# Designing a minibinder against a tail fiber protein

The site on this tail fiber protein poses a problem of mixed chemistry. Its β-strands display the broad, greasy rings of tryptophan and phenylalanine, while backbone groups and polar side chains lie close by. A binder has to cover the rings without leaving the polar groups cut off from water and short of hydrogen-bond partners.

None of the binders here has been made or tested, and all structures and binding effects are predictions.

The target sequence: MHHHHHHSSGLVPRGSGMKETAAAKFERQHMDSPDLGTDDDDLAMGHVLQLESASDKAHYILSKDGNRNNWYIGRGSDNNNDCTFHSYVHGTTLTLKQDYAVVNKHFHVGQAVVATDGNIQGTKWGGKWLDAYLRDSFVAKSKAWTQVWSGSAGGGVSVTVSQDLRFRNIWIKCANNSWNFFRTGPDGIYFIASDGGWLRFQIHSNGLGFKNIADSRSVPNAIMVENE

The starting binder, 88 residues long: MKKVEIEVKIEVSSEEVKEILEEKKEKILKFFKEKLKENLSMEELMNILAEIYGMIPGGNIEVKDDKIRIRIYEDDGRMDFYIKIKEK

Modelled complex:
């Protein structure tokens, strides 16, 4: 163990109000300061404080609250060269290792959190955890169909729908509870063979409606279009 | 556990069109084997059937209760798949 004591000092407590000798004053000033060398050492060194121990021994700056350890900073182990900020009171560590830095608890940046399980919480995704945000986003993309109309369109009835029906994959539900899928083209008349009859319908020229042709045997009551 | 039953009917007079329909039948049956699983929701089924339409342009698909009909036209021919998904 290396120990930097080059002098004996008179034991005069700081702030005691007792007068001290010049020798005691000199020793107190040099013992209370970091071991900063003479003028020659000040010019040659890039550090103000040096921690030194025997080879492969732990050495650190220790904070104590009375007899209780509070935290340390430095080499905390004889068995590795890791540099650790360790709180005894909180059990929290930040450790600099050979290839990475490690924290043993969640890491916060303001309100944002990087969790020990790899998840991330932040206001950028509404205060959610990132895995939940991504899951909700994928669910939204998996919605394949939008209902663009519901009602009852008997023969000869025209209705307005909420999206252009031209060049779409659609499902038409009829009053007999059948669903009929087909791909539309331009405006015009379409024919679908359905259970117990047929459906003839005309897509309006602007695509935003249809007419059930009067001779249809089927009665549409809902239309779904595939989301683009 | 559900069981998928498939019946195929082909109506055609031309031998050339019949061969075309038989080839399409094999492709569609392979796709069903890969895609139609037990415990599909109606929305999942509608999505799978929309994928099949790309294999059968010019046809239509009807779903009612537990029955699915896929109807394909080819020249003077018509091919129907009747599909039923049963609880076992």
């Amino acid at each position: 163990m290396h120990h930097h004591h080059h002098h004996s000092s008179g034991l005069v407590p700081r702030g005691s109000g007792m007068k001290e000798t010049a020798a005691a004053k000199f020793e107190r000033q040099h013992m209370d300061s970091p071991d900063l060398g003479t003028d020659d050492d000040d010019l040659a060194m890039g550090h103000v404080l040096q921690l030194e121990s025997a080879s492969d021994k732990a050495h650190y700056i220790l904070s104590k609250d009375g007899n209780r350890n509070n935290w340390y900073i430095g080499r905390g182990s004889d068995n590795n060269n890791d540099c650790t900020f360790h709180s005894y009171v909180h059990g929290t560590t930040l450790t600099l290792k050979q290839d990475y830095a490690v924290v043993n608890k969640h890491f916060h940046v303001g309100q944002a959190v990087v969790a020990t399980d790899g998840n991330i919480q932040g206001t950028k995704w509404g205060g959610k955890w990132l895995d939940a945000y991504l899951r909700d986003s994928f669910v939204a993309k998996s919605k394949a169909w939008t209902q663009v109309w519901s009602g009852s369109a008997g023969g000869g009835v025209s209705v307005t729908v909420s999206q252009d029906l031209r060049f779409r994959n659609i499902w038409i539900k009829c009053a007999n509870n059948s669903w009929n899928f087909f791909r539309t083209g331009p405006d015009g008349i379409y024919f679908i063979a359905s259970d117990g009859g047929w459906l003839r319908f005309q897509i309006h020229s602007n695509g935003l409606g249809f007419k059930n042709i009067a001779d249809s045997r089927s009665v549409p009551n809902a239309i779904m279009v595939e989301n683009e | 556990m559900k069981k998928v039953e498939i019946e195929v009917k082909i109506e055609v007079s031309s031998e050339e069109v019949k061969e075309i329909l038989e080839e399409k039948k094999e492709k569609i049956l392979k796709f069903f084997k890969e895609k139609l699983k037990e415990n599909l929701s109606m929305e999942e089924l509608m999505n799978i059937l929309a994928e099949i339409y790309g294999m059968i342009p010019g046809g239509n698909i009807e779903v009612k209760d537990d029955k699915i009909r896929i109807r394909i036209y080819e020249d003077d021919g018509r091919m129907d798949f009747y599909i039923k998904i049963k609880e076992k």

In the starting model, the binder's second helix lies across the target's Trp145, Trp171 and Phe181. Its second strand pairs with the target backbone at Trp179 and Phe181, and extends side chains toward the target segment from Ile192 to Asp195. Each variant is built from the current lead, the best design up to that point, and compared with it.

1. What does E62D/R69A do to the starting design? It is predicted to bind more weakly. The binder's Glu62, on the second strand, hydrogen-bonds to the target's Ser194 and the backbone of Asp195, while its Arg69, on the third strand, bonds to the backbone of target Ala193. Aspartate keeps the charge with less reach, and alanine has no side-chain donor. Either could matter, but the variant yields no reliable model of the complex.

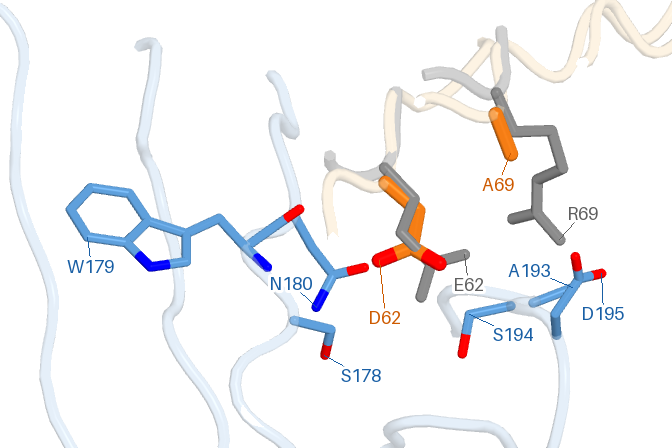
The E62D/R69A replacements, with old side chains in gray, new ones in orange, and target residues including Ala193, Ser194 and Asp195 in blue. These views use one predicted model apiece and draw its polar contacts as dashes; the description keeps to bonds found in a majority of the models.

2. How does N47V/E62K fare? Computed binding goes down sharply. Asn47, on the binder's second helix, hydrogen-bonds to the target's Trp145, which a valine side chain cannot do. Lysine at 62 reverses the charge and cannot accept hydrogen bonds as glutamate does. Both explanations are inferences, since the binder's placement becomes uncertain.

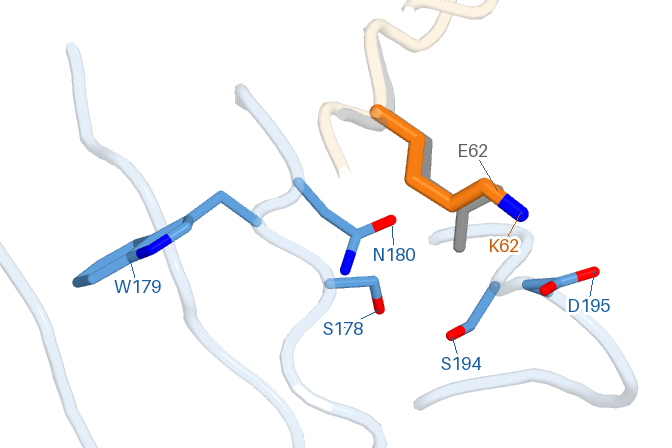
E62K beside the target's Ser178, Asn180, Ser194 and Asp195.

3. What happens with M46L alone? Predicted binding weakens. Met46, on the binder's second helix, rests against the target's Trp171. Leucine is also hydrophobic, but it is shorter and branched, so it may follow the ring less well than flexible methionine. There is no dependable structure to confirm this.

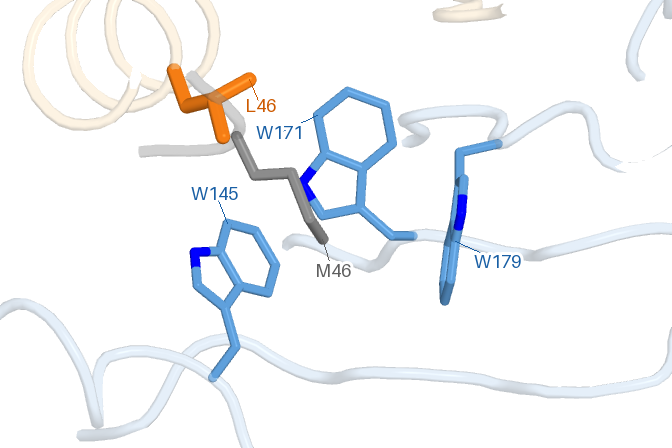
M46L with the target's Trp145, Trp171 and Trp179.

4. And M46L/E62L? This variant is also predicted to bind more weakly, with no settled arrangement on the target. Leucine at binder position 62 cannot make glutamate's hydrogen bonds to the target's Ser194 and Asp195. However, M46L alone gives a broadly similar setback, so the cost of the second replacement is unclear.

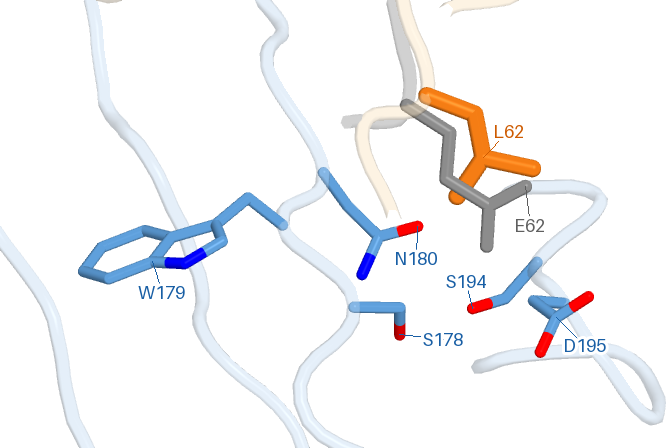
E62L near the target's Asn180, Ser194 and Asp195.

5. Where does M46L/I61M take the design? Computed binding falls a long way. Ile61, on the binder's second strand, touches the target's Phe181 and shares a backbone hydrogen bond with it. The drop exceeds that of M46L alone, which suggests that methionine is a poor substitute here. Isoleucine's β-branched shape may help hold the strand in place, though the new contacts cannot be modelled with confidence.

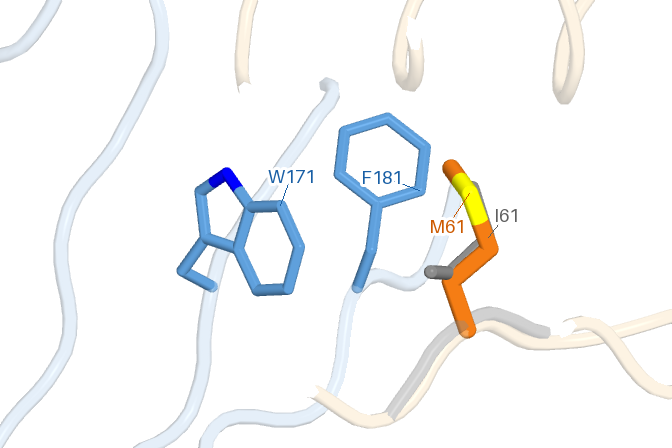
I61M with the target's Trp171 and Phe181.

6. What about I61D by itself? The variant is predicted to bind much more weakly. No trustworthy complex emerges, but in the earlier arrangement aspartate would put a charge where isoleucine meets the target's Phe181. Burying a carboxylate is costly, and aspartate is a poor strand former, so the backbone pairing may suffer too.

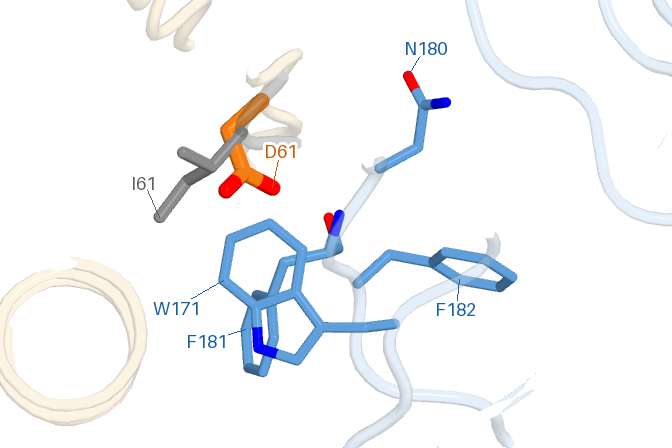
I61D laid onto the earlier design's pose, with the target's Trp171, Asn180, Phe181 and Phe182.

7. How does N47L/K64H compare? Computed binding drops steeply, and the starting design remains the current lead. Leucine cannot reproduce the hydrogen bond from binder Asn47 to target Trp145. On the binder's second strand, Lys64 touches the target's Ser178 and forms a salt bridge with its Asp195, which a shorter, mostly neutral histidine is unlikely to keep. The model is too uncertain to show either loss directly.

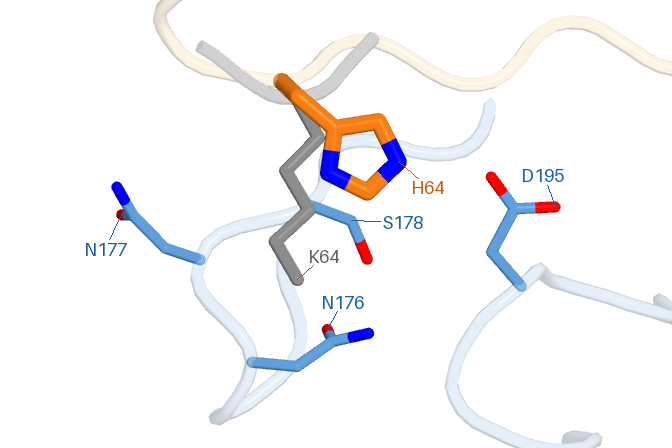
K64H near the target's Asn176, Asn177, Ser178 and Asp195.

8. What comes of K24L/I52L? It is predicted to bind more tightly and becomes the current lead. Binder positions 24 and 52 lie on the first and second helices, and neither has a consistent contact with the target before or after the change. The contacts therefore do not explain the gain. Leucine favors helices and might steady the binder's own fold.

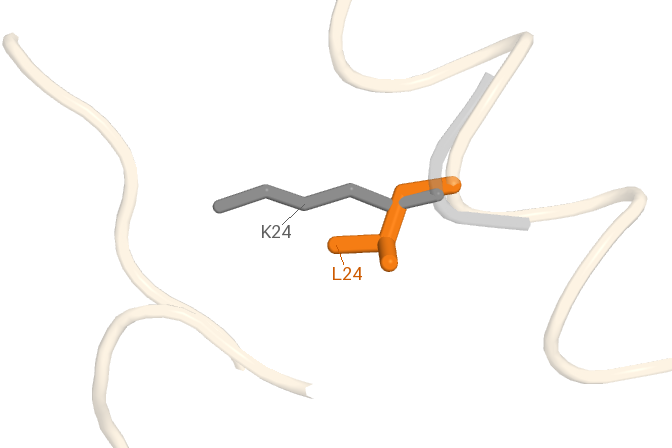
K24L, with no target residue close enough to be drawn.

9. What does adding N60Q/I70V do? Computed binding goes up, and both replacements are carried forward. On the binder's second strand, Gln60 keeps asparagine's contact with the target's Ile192 and adds a hydrogen bond to the backbone of its Ala193, plausibly through the reach of an extra methylene. Position 70, on the third strand, has no lasting target contact with either side chain. The new bond is an attractive explanation, but the two replacements are not tried separately.

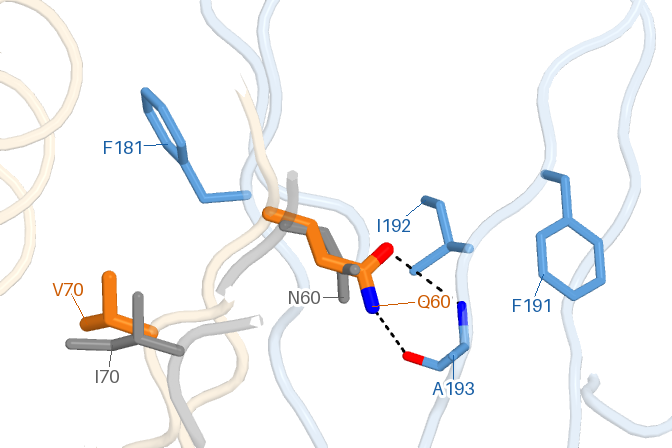
N60Q/I70V with the target's Phe181, Phe191, Ile192 and Ala193.

10. How does the design respond to M42L/M46R? Predicted binding is far weaker. In the current lead's second helix, Met42 touches the target's Trp179, and Met46 nestles among the target's Trp145, Trp171 and Trp179. Leu42 loses its contact, while Arg46 reaches the target's Trp145, Trp171 and Met224, so neither meets Trp179. Uncovering that ring and placing a charge in a greasy spot may outweigh the hydrogen bonds gained elsewhere.

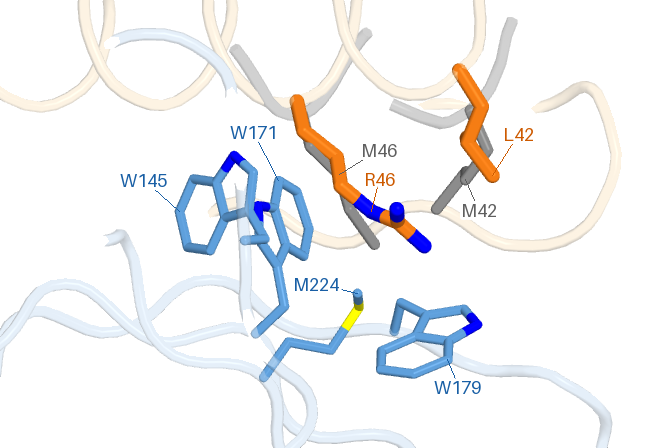
M42L/M46R with the target's Trp145, Trp171, Trp179 and Met224.

11. What is the effect of Q60M/K64Y? Computed binding goes down a great deal. The binder's Met60 touches target Ala193 but gives up the hydrogen bond there and the contact with target Ile192. Its Tyr64 trades the salt bridge to target Asp195 for a bond to that residue's backbone. Binder Lys67 picks up a salt bridge to Asp195, apparently too little compensation, as the binder's Tyr53 and Ile61 also lose contacts.

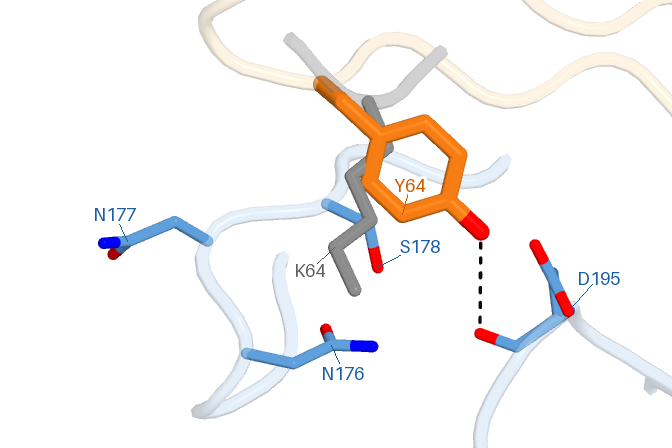
K64Y alongside the target's Asn176, Asn177, Ser178 and Asp195.

12. What does N47S do on its own? The variant is predicted to bind much more tightly and takes over as the current lead. Serine keeps the hydrogen bond to the target's Trp145 with a smaller side chain. The backbone of binder Ala50 gains a hydrogen bond to target Arg183, and binder Ile61 shifts its side-chain contact from the target's Phe181 to Trp171. A compact polar residue may let the helix settle more snugly. The gain comes even though binder Gln60 loses its bond to target Ala193, so that bond appears dispensable.

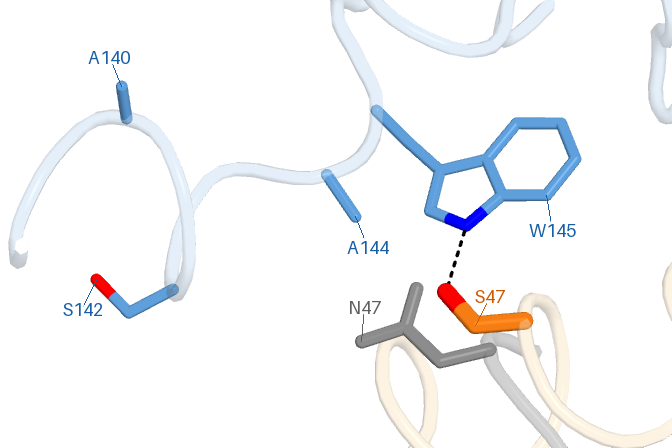
N47S with the target's Ala140, Ser142, Ala144 and Trp145.

13. How does M42Y/Y53L turn out? Computed binding falls heavily, and the complex can no longer be placed reliably. In the current lead's second helix, Met42 meets the target's Trp179, and Tyr53 lies against the target's Phe181 and Arg183. A rigid ring at 42 may fit poorly, while leucine at 53 offers less surface than tyrosine.

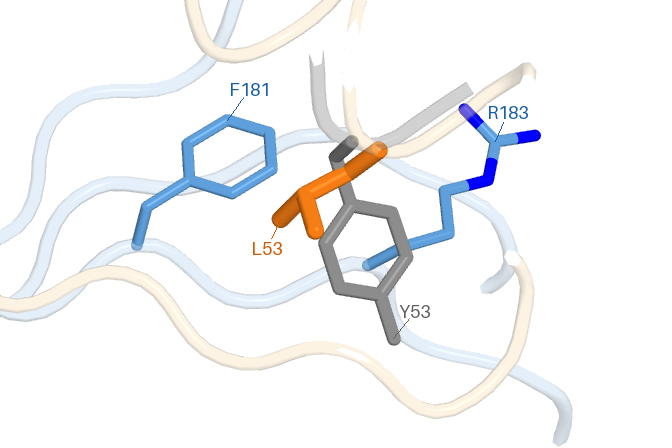
Y53L beside the target's Phe181 and Arg183.

14. What follows from E43F/S47L? Much weaker binding is predicted. Glu43, on the binder's second helix, rests against target Trp145, whereas phenylalanine meets target Lys141 instead. The binder's Leu47 only grazes the target's Ala144 and Trp145, without serine's hydrogen bond. The two contacts that arrived with N47S also vanish, consistent with bulkier side chains unseating the helix.

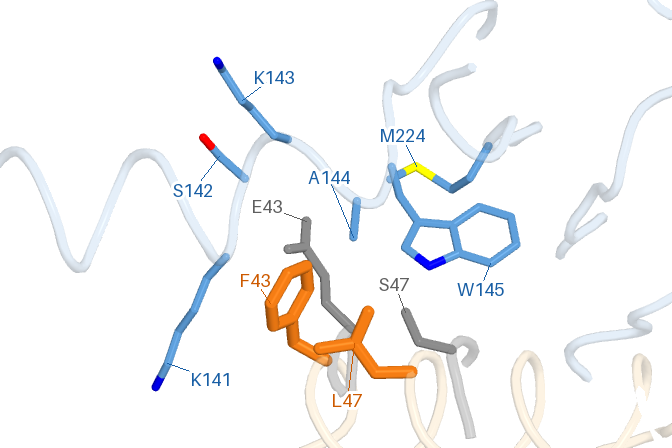
E43F/S47L with target residues including Lys141, Ala144 and Trp145.

15. What about S47F/E62I? Computed binding goes down markedly. The binder's Phe47 touches target Ala144 and makes no hydrogen bond to Trp145. Its Ile62 still lies against the target's Ser194 and Asp195 but cannot make glutamate's bonds to them. Hydrogen bonds from binder Ala50 and Arg69 disappear as well, suggesting that greasy contact is a poor exchange for this polar network.

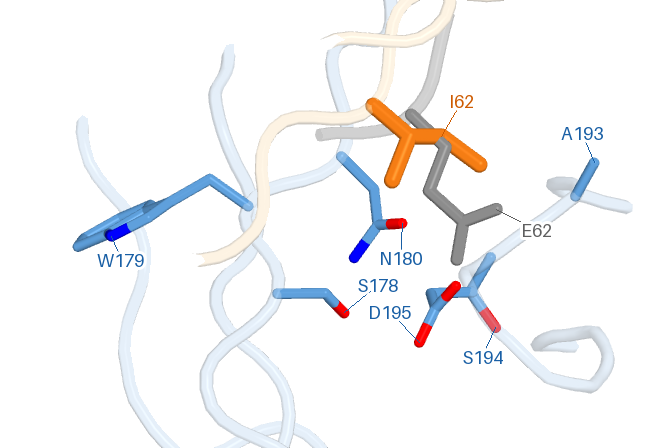
E62I near the target's Asn180, Ala193, Ser194 and Asp195.

16. Where does M46S/E62R leave things? The variant is expected to bind far more weakly. Serine at binder position 46 is probably too small and polar to span the target's tryptophans as methionine does. Arginine at 62 puts a bulky hydrogen-bond donor where an acceptor faced the target's Ser194 and Asp195. Without a credible bound structure, this remains chemical reasoning.

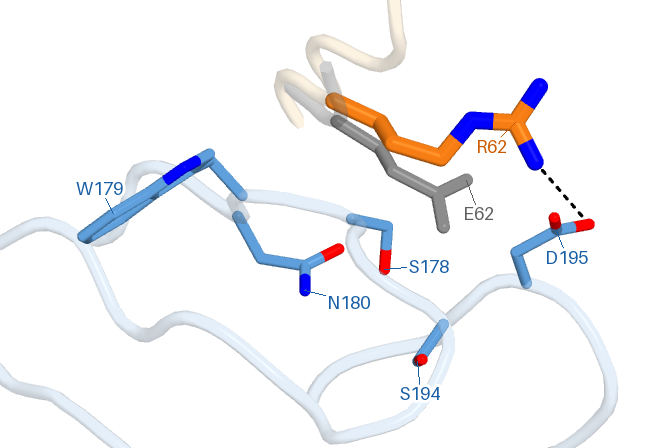
E62R with the target's Ser178, Asn180, Ser194 and Asp195.

17. How does Q60I/V63N perform? Computed binding suffers a large drop, and the binding geometry is left unresolved. Val63, on the binder's second strand, touches the target's Trp171 and pairs with the backbone of its Trp179. Asparagine is more polar and less suited to a strand, so it could disturb both roles. Replacing binder Gln60, next to target Ile192, may contribute too.

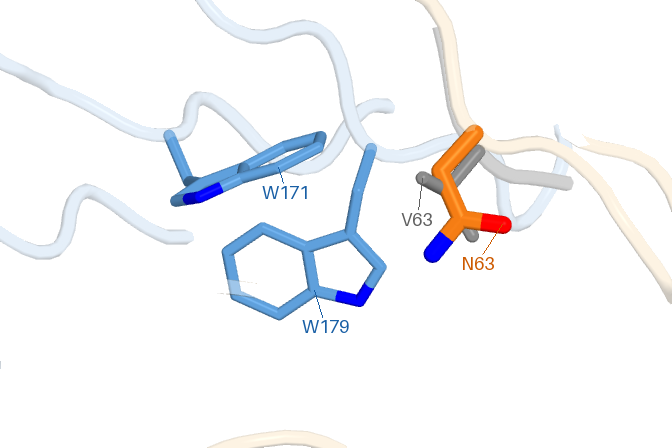
V63N beside the target's Trp171 and Trp179.

18. What does E43K/Y53L bring? It is predicted to bind much more weakly than the current lead. The binder's Lys43 loses glutamate's contact with target Trp145, and its Leu53 keeps target Phe181 but no longer reaches Arg183. The binder's Met42, Met46 and Ala50 lose contacts too, which suggests loosening along the helix, though neither replacement can be singled out.

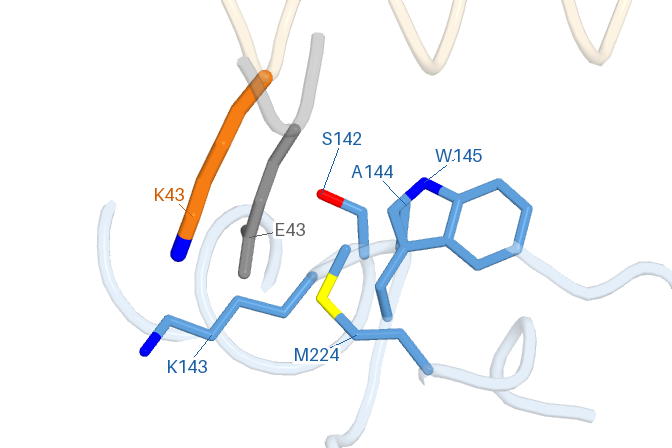
E43K with target residues including Lys143, Trp145 and Met224.

The best design overall is variant 12, which carries K24L/N47S/I52L/N60Q/I70V. It is predicted to bind much more tightly than the starting design, and its interface is modelled with confidence.

Its sequence: MKKVEIEVKIEVSSEEVKEILEELKEKILKFFKEKLKENLSMEELMSILAELYGMIPGGQIEVKDDKIRVRIYEDDGRMDFYIKIKEK

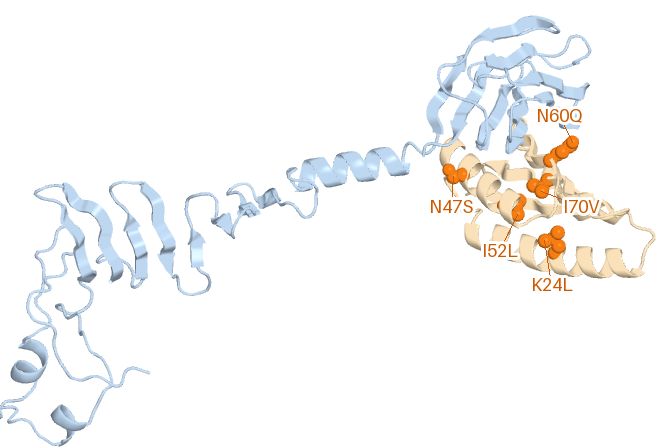
The whole final complex, with the target in pale blue, the binder in pale orange, and side chains that differ from the start as orange spheres.

The predictions favor a binder whose helix covers this target's aromatic rings with closely fitting side chains. Flexible methionines at binder positions 42 and 46 meet the tryptophans, helped by Leu49 and Ala50. The binder's Glu43 lies against target Trp145, and its Tyr53 spans the target's Phe181 and Arg183. Position 47 does best with serine, which is small and hydrogen-bonds to Trp145.

Along the binder's second strand, the predictions favor β-branched, hydrophobic Ile61 and Val63, which pair with the target backbone and cover its Trp171. Their neighbors do best as polar residues: Gln60 beside target Ile192, Glu62 bonding to the target's Ser194 and Asp195, and Lys64 forming a salt bridge with that aspartate. From the third strand, Arg69 reaches the backbone of target Ala193.

The clearest things to avoid, each seen in a single replacement, are leucine at binder position 46 and aspartate at 61. Paired replacements also argue, less directly, against a greasy residue at 47, a polar one at 46, leucine at 53, and giving up the charged side chains at 43, 62 and 64.